The binder covers a helical surface on a DUF357 domain-containing protein. One end of this surface is largely nonpolar, a glutamine lies near the middle, and the other end presents an aspartate among tyrosines. The binder is a nanobody of 126 residues, numbered sequentially along its chain rather than by an antibody scheme. All structures and binding effects described here are predicted by computation, not measured in a laboratory.

Target sequence: MNQRERIEKDLTMFEERLEKIDLSRASKIVFIAVAMAKQYHSDAKYYLEKKDYFTAFGCINYAHGLLDAHLKIKNKKEKKKKG

Starting nanobody: EVQLVESGGGLVQPGGSLRLSCAASGRTDEIRNMAWFRQAPGQEREFVAGILLVVGLTLYADSVRGRFTNSRDNSKNTLYLQMNSLRAEDTAVYYCAAQLRGGRIDLEDPEAYAYWGQGTLVTVSS

Predicted complex (target, then binder):
């Protein structure tokens, strides 16, 4: 998988992950973090089109990181059975 | 290059309203977010309101929340600041600023902004 295809996969994965997030009851902090992630996803698409793969990859990874941090904390609280 | 031009400043009585405009031109596709800052004499620039352009998220300084509204005309690359219930402490030069895509989002930090307008004066006085 070349750099462009790898970034395109990460862009698509972000969109799929975003569709599964219910923001109607999200805290203000979560709502802002998801909004920031969406903005970075847009930046990644912008730089992919310009063939700046380094910047595009950085942006889309940061976007996923914002989603990961919130989702991993939520999942840890909901499914944690040991300390 | 991006150019930002503010307009709409003036003299208004306490409790009055003004609407500021910031017209963006040039390579506006590079802009990720825009903000209003203000500077009173002898003070540092302070964040007033900012907007992430793609998602439309607007954040406000606590001192203006509920009184000021940020909005954008997508067709004209223009940012507006509707200022209601104005107070003497709102007297300042108001600056429009733009941050480029790709960098870390920091709406409230003036050092994060690459482009600045020349400012428009708002005076709130009896």
């Amino acid at each position: 998988m070349n750099q462009r295809e790898r970034i395109e996969k990460d862009l698509t994965m972000f969109e799929e992950r975003l569709e599964k997030i219910d923001l109607s009851r999200a805290s203000k902090i979560v709502f802002i973090a998801v909004a920031m992630a969406k903005q970075y996803h847009s930046d990644a698409k912008y730089y992919l089109e310009k063939k700046d793969y380094f910047t595009a990859f950085g942006c889309i990874n940061y976007a996923h990181g914002l989603l990961d941090a919130h989702l991993k904390i939520k999942n840890k609280k909901e499914k944690k059975k040991k300390g | 290059e991006v150019q930002l031009v503010e307009s709409g400043g003036g003299l208004v009585q306490p409790g009055g309203s003004l609407r500021l405009s910031c017209a963006a031109s040039g390579r506006t596709d590079e802009i990720r977010n825009m903000a209003w800052f203000r500077q009173a004499p002898g003070q540092e620039r302070e964040f007033v309101a900012g907007i992430l352009l793609v998602v439309g998220l607007t954040l406000y300084a606590d001192s203006v929340r509920g009184r000021f509204t940020n909005s954008r005309d997508n067709s004209k690359n223009t940012l507006y600041l509707q200022m209601n219930s104005l107070r003497a402490e709102d007297t300042a030069v108001y600056y429009c600023a733009a941050q480029l895509r790709g960098g870390r989002i920091d709406l409230e930090d003036p050092e994060a902004y690459a482009y600045w307008g020349q400012g428009t004066l708002v005076t709130v006085s009896s």

All three binding loops reach the target in the starting model. In CDR2, Leu52, Val54, Val55 and Leu57 lie along the target from Ile32 to Ser42. In CDR3, Arg101 pairs with target Asp43, the backbones of Gly102 and Gly103 form hydrogen bonds, and Ile105 rests against target Met36, Gln39 and Tyr40. In CDR1, Asp29 meets target Tyr46, Arg32 also pairs with target Asp43, and Arg27 sits near the like charge of target Lys50. Each mutant is made from, and compared with, the best design so far, initially this one.

Gly103Trp, in CDR3, scores about level with the starting design. The glycine backbone hydrogen-bonds to target Tyr40, whereas tryptophan loses that bond and only grazes the tyrosine. The position seems to have room for a large side chain without offering it much to hold. The mutation is not kept.

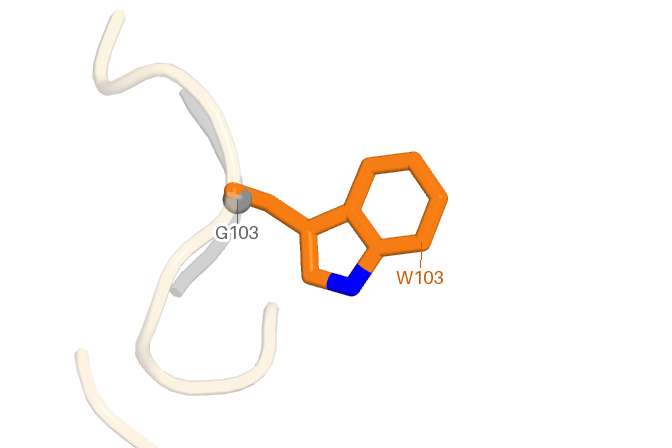
Gly103Trp, with the old side chain gray and the new one orange; target residues, blue in the close-ups, are too distant to appear here. Dashes in these pictures mark polar contacts in a single prediction; the description keeps to bonds found in a majority of the models.

Arg101Asn, also in CDR3, is expected to reduce affinity greatly. Arginine forms a salt bridge with target Asp43, hydrogen-bonds to Ser42 and lies against Tyr46 and Tyr47, while its backbone bonds to Tyr47. With asparagine, the nanobody cannot be placed reliably on the target. A short, neutral amide probably supplies neither the reach nor the charge this site favors, and Arg101 stays.

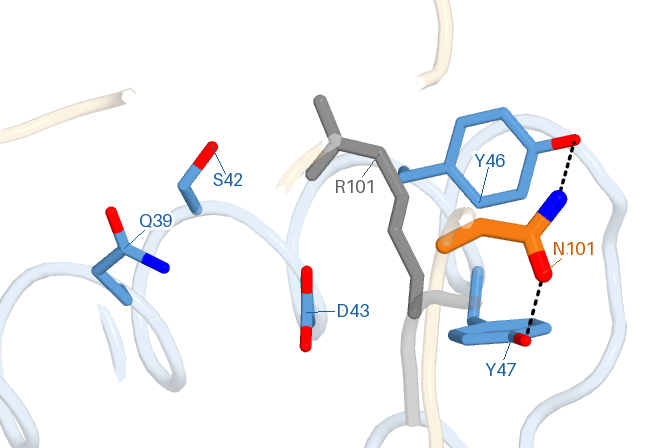
Arg101Asn beside target Gln39, Ser42, Asp43, Tyr46 and Tyr47.

The CDR2 mutation Val54Gln leaves the score essentially unchanged. Glutamine preserves valine's backbone hydrogen bond and packing with target Gln39 but gives up the contact with Ser42. Elsewhere, binder Leu52 and Val55 gain contact with target Gln39, while binder Arg32 loses its salt bridge. These shifts may offset one another, and valine is retained.

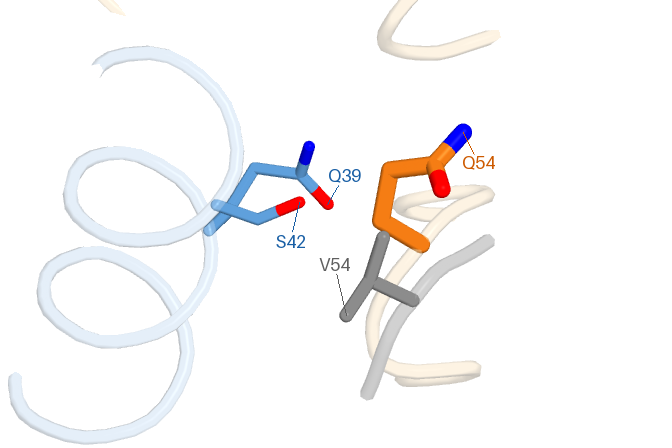
Val54Gln with target Gln39 and Ser42.

Arg101Trp with Arg104His, both in CDR3, scores far below the starting design. Binder Arg104 only brushes target Tyr40 and Tyr62, whereas Arg101 is closely engaged around target Asp43. The mutant yields no dependable model of the complex and is set aside. Losing Arg101 is the likelier cause, although the two mutations are not separated here.

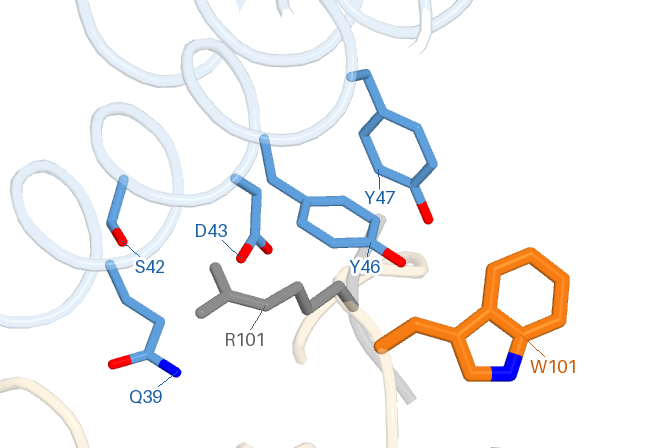
Arg101Trp with target Gln39, Ser42, Asp43, Tyr46 and Tyr47.

Ile105Val, further along CDR3, is expected to leave affinity about the same. Valine, one carbon smaller, still touches target Met36 and Tyr40 and keeps the backbone bond to Tyr40, but no longer reaches Gln39. Binder Arg32 and Asn33 gain hydrogen bonds to that glutamine, which may compensate. Isoleucine remains in the design.

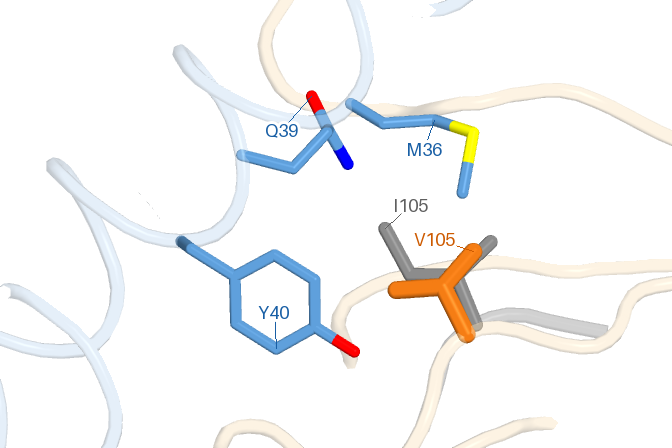
Ile105Val next to target Met36, Gln39 and Tyr40.

By the score, Arg101Glu is far inferior to the starting design. It puts a negative charge where arginine pairs with the negative Asp43 of the target, and no convincing bound arrangement emerges. Repulsion plausibly adds to the loss of the arginine contacts, but neutral asparagine also fares badly, so it need not be the main cause. The mutant is dropped.

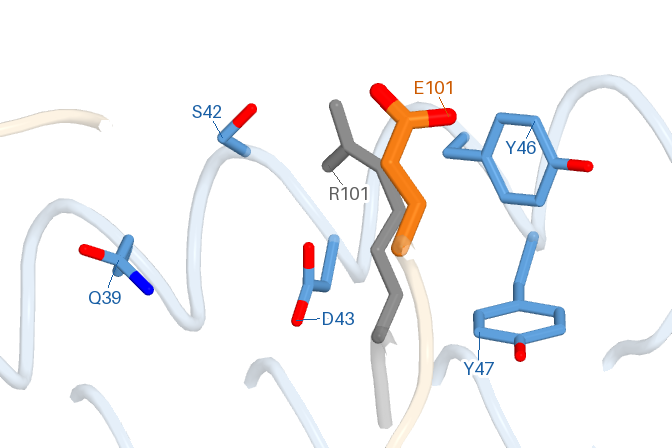
Arg101Glu with target Asp43 and its neighbors Gln39, Ser42, Tyr46 and Tyr47.

A large reduction in affinity is predicted for Leu52Arg, in CDR2. Leucine makes a nonpolar contact with target Met36; with arginine, the position of the nanobody becomes uncertain. A long, charged side chain is probably difficult to accommodate against this hydrophobic part of the helix. Leu52 is retained.

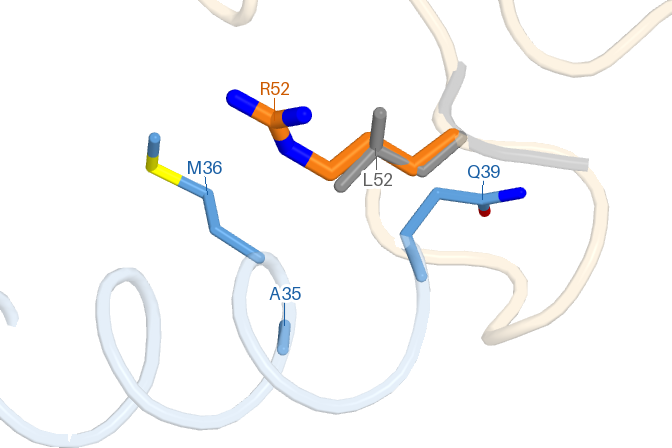
Leu52Arg, overlaid on the earlier design's pose, with target Ala35, Met36 and Gln39.

Combining Arg32Leu in CDR1 with Arg101Met in CDR3 gives a mutant that scores far below the starting design. Both arginines form salt bridges with target Asp43, and Arg32 also leans on target Gln39. Neither nonpolar replacement can pair with a carboxylate, and the complex is too uncertain to show new contacts. The other Arg101 mutants suggest that this position could account for the loss, and neither mutation is kept.

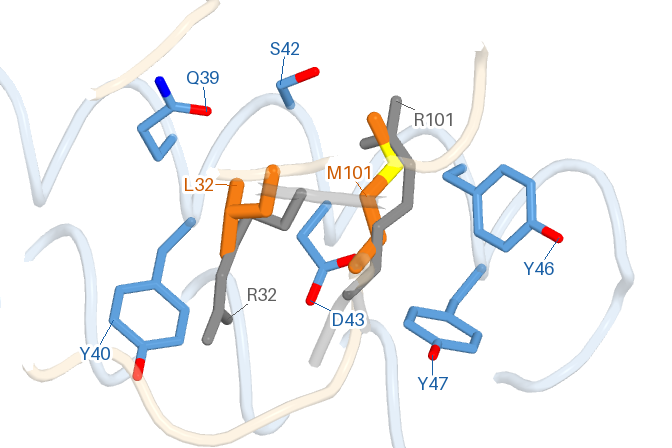
Arg32Leu and Arg101Met with target Gln39, Tyr40, Ser42, Asp43, Tyr46 and Tyr47.

Leu52His is much inferior by the score. The leucine that rests on target Met36 becomes a flat, polar ring, and the model no longer settles on a trustworthy placement. Taken with the arginine result, this suggests that the position favors the shape and nonpolar character of leucine. The starting design stands.

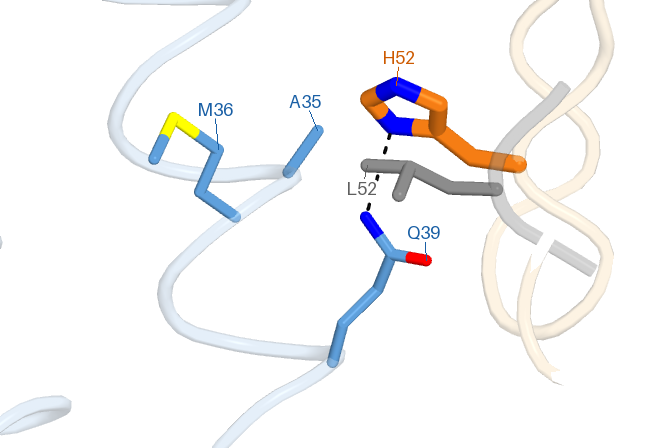
Leu52His near target Ala35, Met36 and Gln39.

Asn33Ala, in CDR1, is expected to enhance affinity. Neither asparagine nor alanine has a persistent contact with the target. Elsewhere, binder Leu52 gains packing against target Gln39, and binder Asp29 loses its hydrogen bond to target Tyr46. These contacts do not clearly explain the gain, which may come from how the loops settle. This mutant becomes the best design so far.

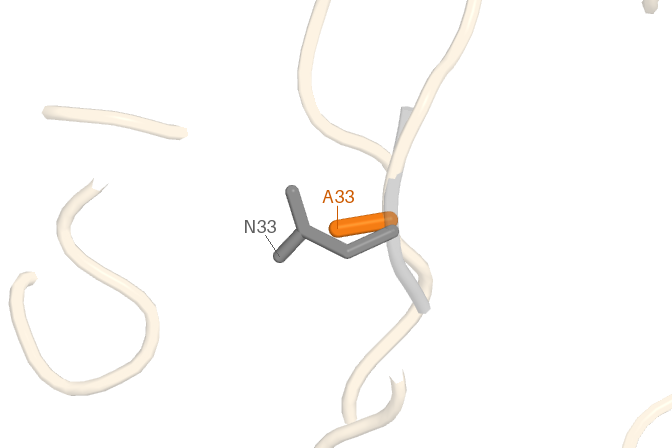
Asn33Ala, with no target residue near enough to be drawn.

Arg32Gly in CDR1, together with Gln99Met in CDR3, scores above the best design so far. Glycine gives up the salt bridge to target Asp43 and only skims Gln39, while binder position 99 makes no lasting contact before or after. Binder Asp29, however, regains its hydrogen bond to target Tyr46 and forms a salt bridge with Lys50. Framework Arg65 comes near the like charge of target Lys28. A more flexible CDR1 may seat Asp29 better, but neither mutation can be credited alone. Both are carried forward with Ala33.

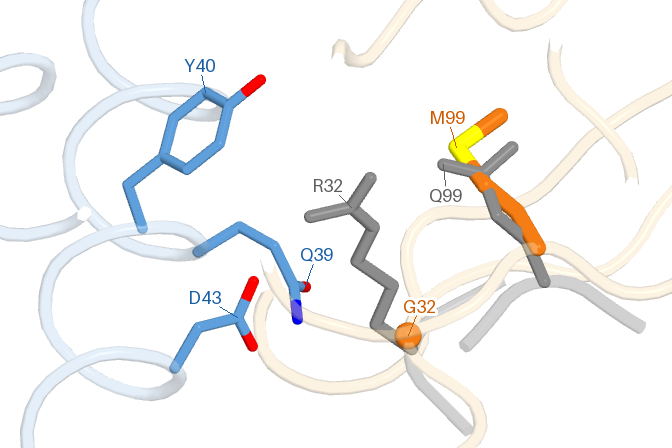
Arg32Gly and Gln99Met with target Gln39, Tyr40 and Asp43.

The pair Asp29Trp and Arg104Asn is expected to reduce affinity sharply. Tryptophan still lies against target Tyr46, but lacks aspartate's hydrogen bond to it and the salt bridge to Lys50. Binder position 104 stays at the fringe of the interface, and Arg101 loses its packing against target Tyr47. The missing polar contacts of Asp29 offer a likely explanation, though the second mutation may contribute. Both are discarded.

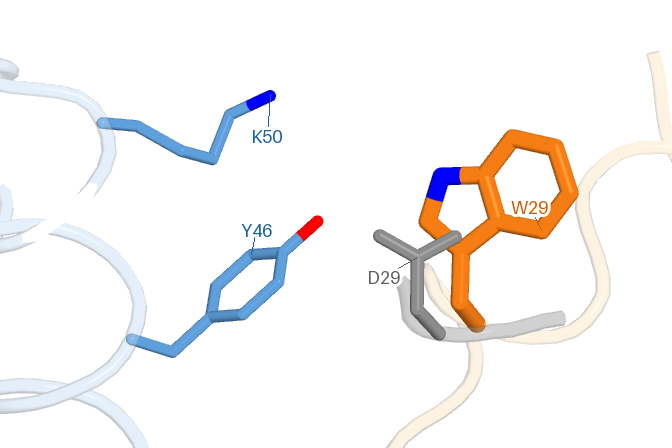
Asp29Trp beside target Tyr46 and Lys50.

Asp29Ser with Gly102Met scores far below the best design so far. Serine scarcely reaches target Tyr46 and has no charge to pair with Lys50. Methionine finds new contacts with target Tyr47 and Thr55, but the glycine's backbone bond to Asp43 disappears, as do the packing and backbone bond between binder Arg101 and target Tyr47. The added side chain may compete with the arginine for that ring. Either mutation could be responsible, and neither is adopted.

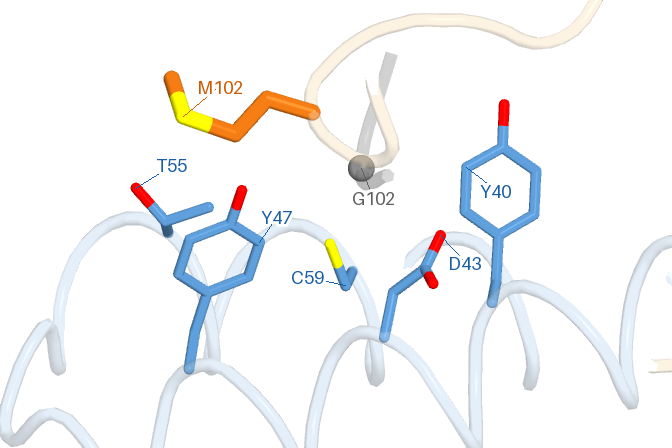
Gly102Met among target Tyr40, Asp43, Tyr47, Thr55 and Cys59.

Two CDR1 mutations, Arg27Gln and Gly32Tyr, make a mutant that is far inferior by the score. Beforehand, Arg27 lies near the positive Lys50 of the target and Gly32 has only a glancing contact with target Gln39; afterward, no reliable complex is predicted. Removing a like charge should be electrostatically harmless, so a bulky ring at position 32 is the more natural suspect, though it is not tested alone. Arg27 and Gly32 stay.

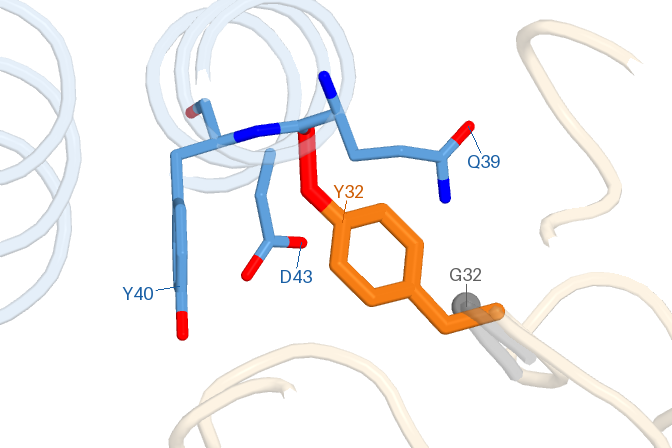
Gly32Tyr with target Gln39, Tyr40 and Asp43.

Leu57Ala, in CDR2, makes no appreciable difference to the score. Leucine covers target Phe31, Ile32 and Ala35, while alanine only just reaches Phe31 and Ala35. Among other shifts, binder Leu53 gains a backbone bond to target Gln39 and binder Asp29 loses its salt bridge. Nonpolar packing at this end appears dispensable or readily offset, but with no gain the design keeps Leu57.

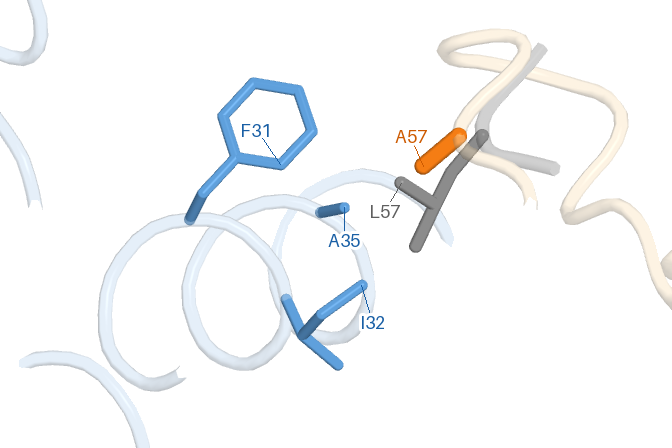
Leu57Ala facing target Phe31, Ile32 and Ala35.

With Arg101Ile, predicted affinity falls steeply. The arginine's network with target Ser42, Asp43, Tyr46 and Tyr47 gives way to a complex that cannot be modelled with confidence. Isoleucine could in principle pack against tyrosine rings, but it is short, branched and uncharged, and hydrophobicity alone appears insufficient here. The mutation is not taken up.

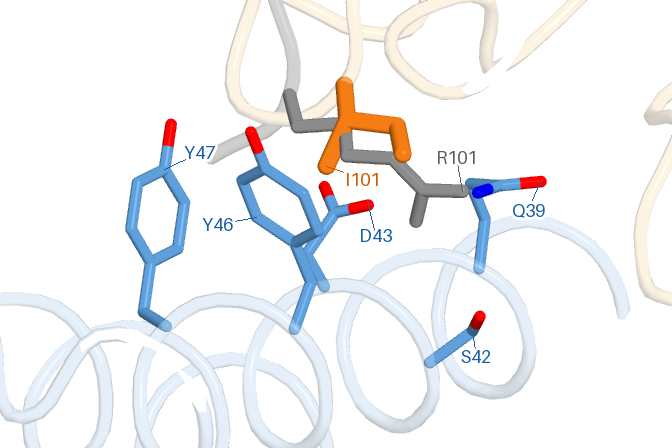
Arg101Ile alongside target Gln39, Ser42, Asp43, Tyr46 and Tyr47.

Asp29Ala plus Gly102His scores a long way below the best design so far. Alanine loses the polar contacts with target Tyr46 and Lys50. Histidine settles against target Tyr47 without the glycine's backbone bond to Asp43, and binder Arg101 no longer packs against that tyrosine. The pattern resembles that of Asp29Ser with Gly102Met, but the same two positions change together, so their shares remain unresolved. Asp29 and Gly102 are retained.

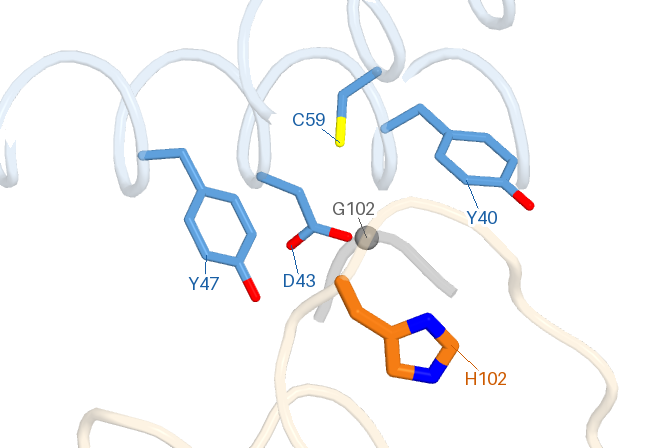
Gly102His with target Tyr40, Asp43, Tyr47 and Cys59.

Val54Ala in CDR2, combined with Gly103Thr in CDR3, is superior by the score. Alanine loses contact with target Ser42 but keeps the packing and backbone bond with Gln39, and threonine preserves the backbone bond to target Tyr40. Target Gln39 also gains hydrogen bonds from the backbones of binder Gly32 and Leu53, along with packing from Val55. A smaller residue at position 54 may let the loops close around the glutamine, or threonine may steady CDR3. The effects are not separated, and both mutations enter the best design so far.

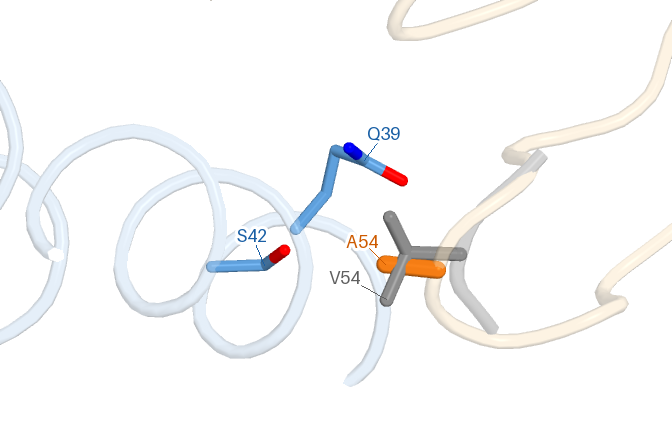
Val54Ala with target Gln39 and Ser42.

Ala54Gly with Arg101Lys is expected to reduce affinity. Glycine keeps the backbone bond to target Gln39 but has no side chain to pack there, and a neighboring backbone bond to that glutamine shifts from binder Leu53 to Val55. Lysine still lies against target Asp43, Tyr46 and Tyr47 and retains the backbone bond to Tyr47, yet makes neither the salt bridge nor the hydrogen bond to Ser42. The decline is milder than in the other Arg101 mutants, suggesting that a long, positive side chain partly substitutes for arginine. Either mutation may contribute to the loss, and neither is kept.

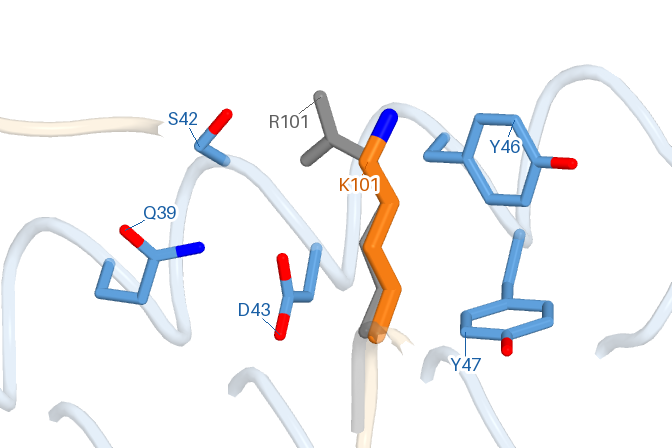
Arg101Lys with target Gln39, Ser42, Asp43, Tyr46 and Tyr47.

The best design overall carries Arg32Gly, Asn33Ala, Val54Ala, Gln99Met and Gly103Thr. It scores far above the starting nanobody, and its interface is predicted with confidence.

Final nanobody: EVQLVESGGGLVQPGGSLRLSCAASGRTDEIGAMAWFRQAPGQEREFVAGILLAVGLTLYADSVRGRFTNSRDNSKNTLYLQMNSLRAEDTAVYYCAAMLRGTRIDLEDPEAYAYWGQGTLVTVSS

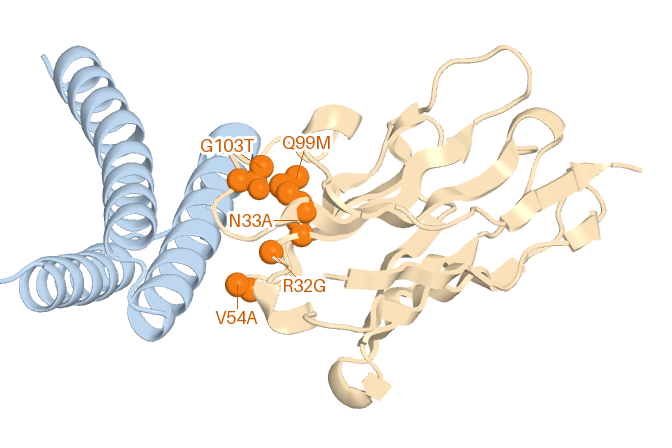
The whole final complex, with the target pale blue, the binder pale orange and the side chains that differ from the start shown as orange spheres.

Above all, the predictions favor arginine at binder position 101, where its length and broad guanidinium group let it engage target Ser42, Asp43, Tyr46 and Tyr47 together. Every mutant that replaces it scores lower. They also favor leucine at position 52 against target Met36, where arginine and histidine are both very costly. Aspartate at 29, bonded to target Tyr46, and glycine at 102, with its backbone on target Asp43, look worth preserving, although that evidence comes only from paired mutations. The salt bridge from binder Asp29 to target Lys50 comes and goes, and is not among the final contacts.

In the middle of the site, the favored design surrounds target Gln39 with backbone hydrogen bonds, using glycine at binder position 32 and alanine at 54, and holds target Tyr40 through the backbones of Thr103 and Ile105. Alanine at 33 helps without any steady contact of its own. There is some latitude at binder positions 54, 57, 103 and 105, each of which accepts a substitution with little change in score. The predictions argue against charged or polar replacements for Leu52 and against any trade of the Arg101 contacts, and, more tentatively, against an aromatic ring at 32 or a bulky side chain at 102, even one that finds new packing on the target.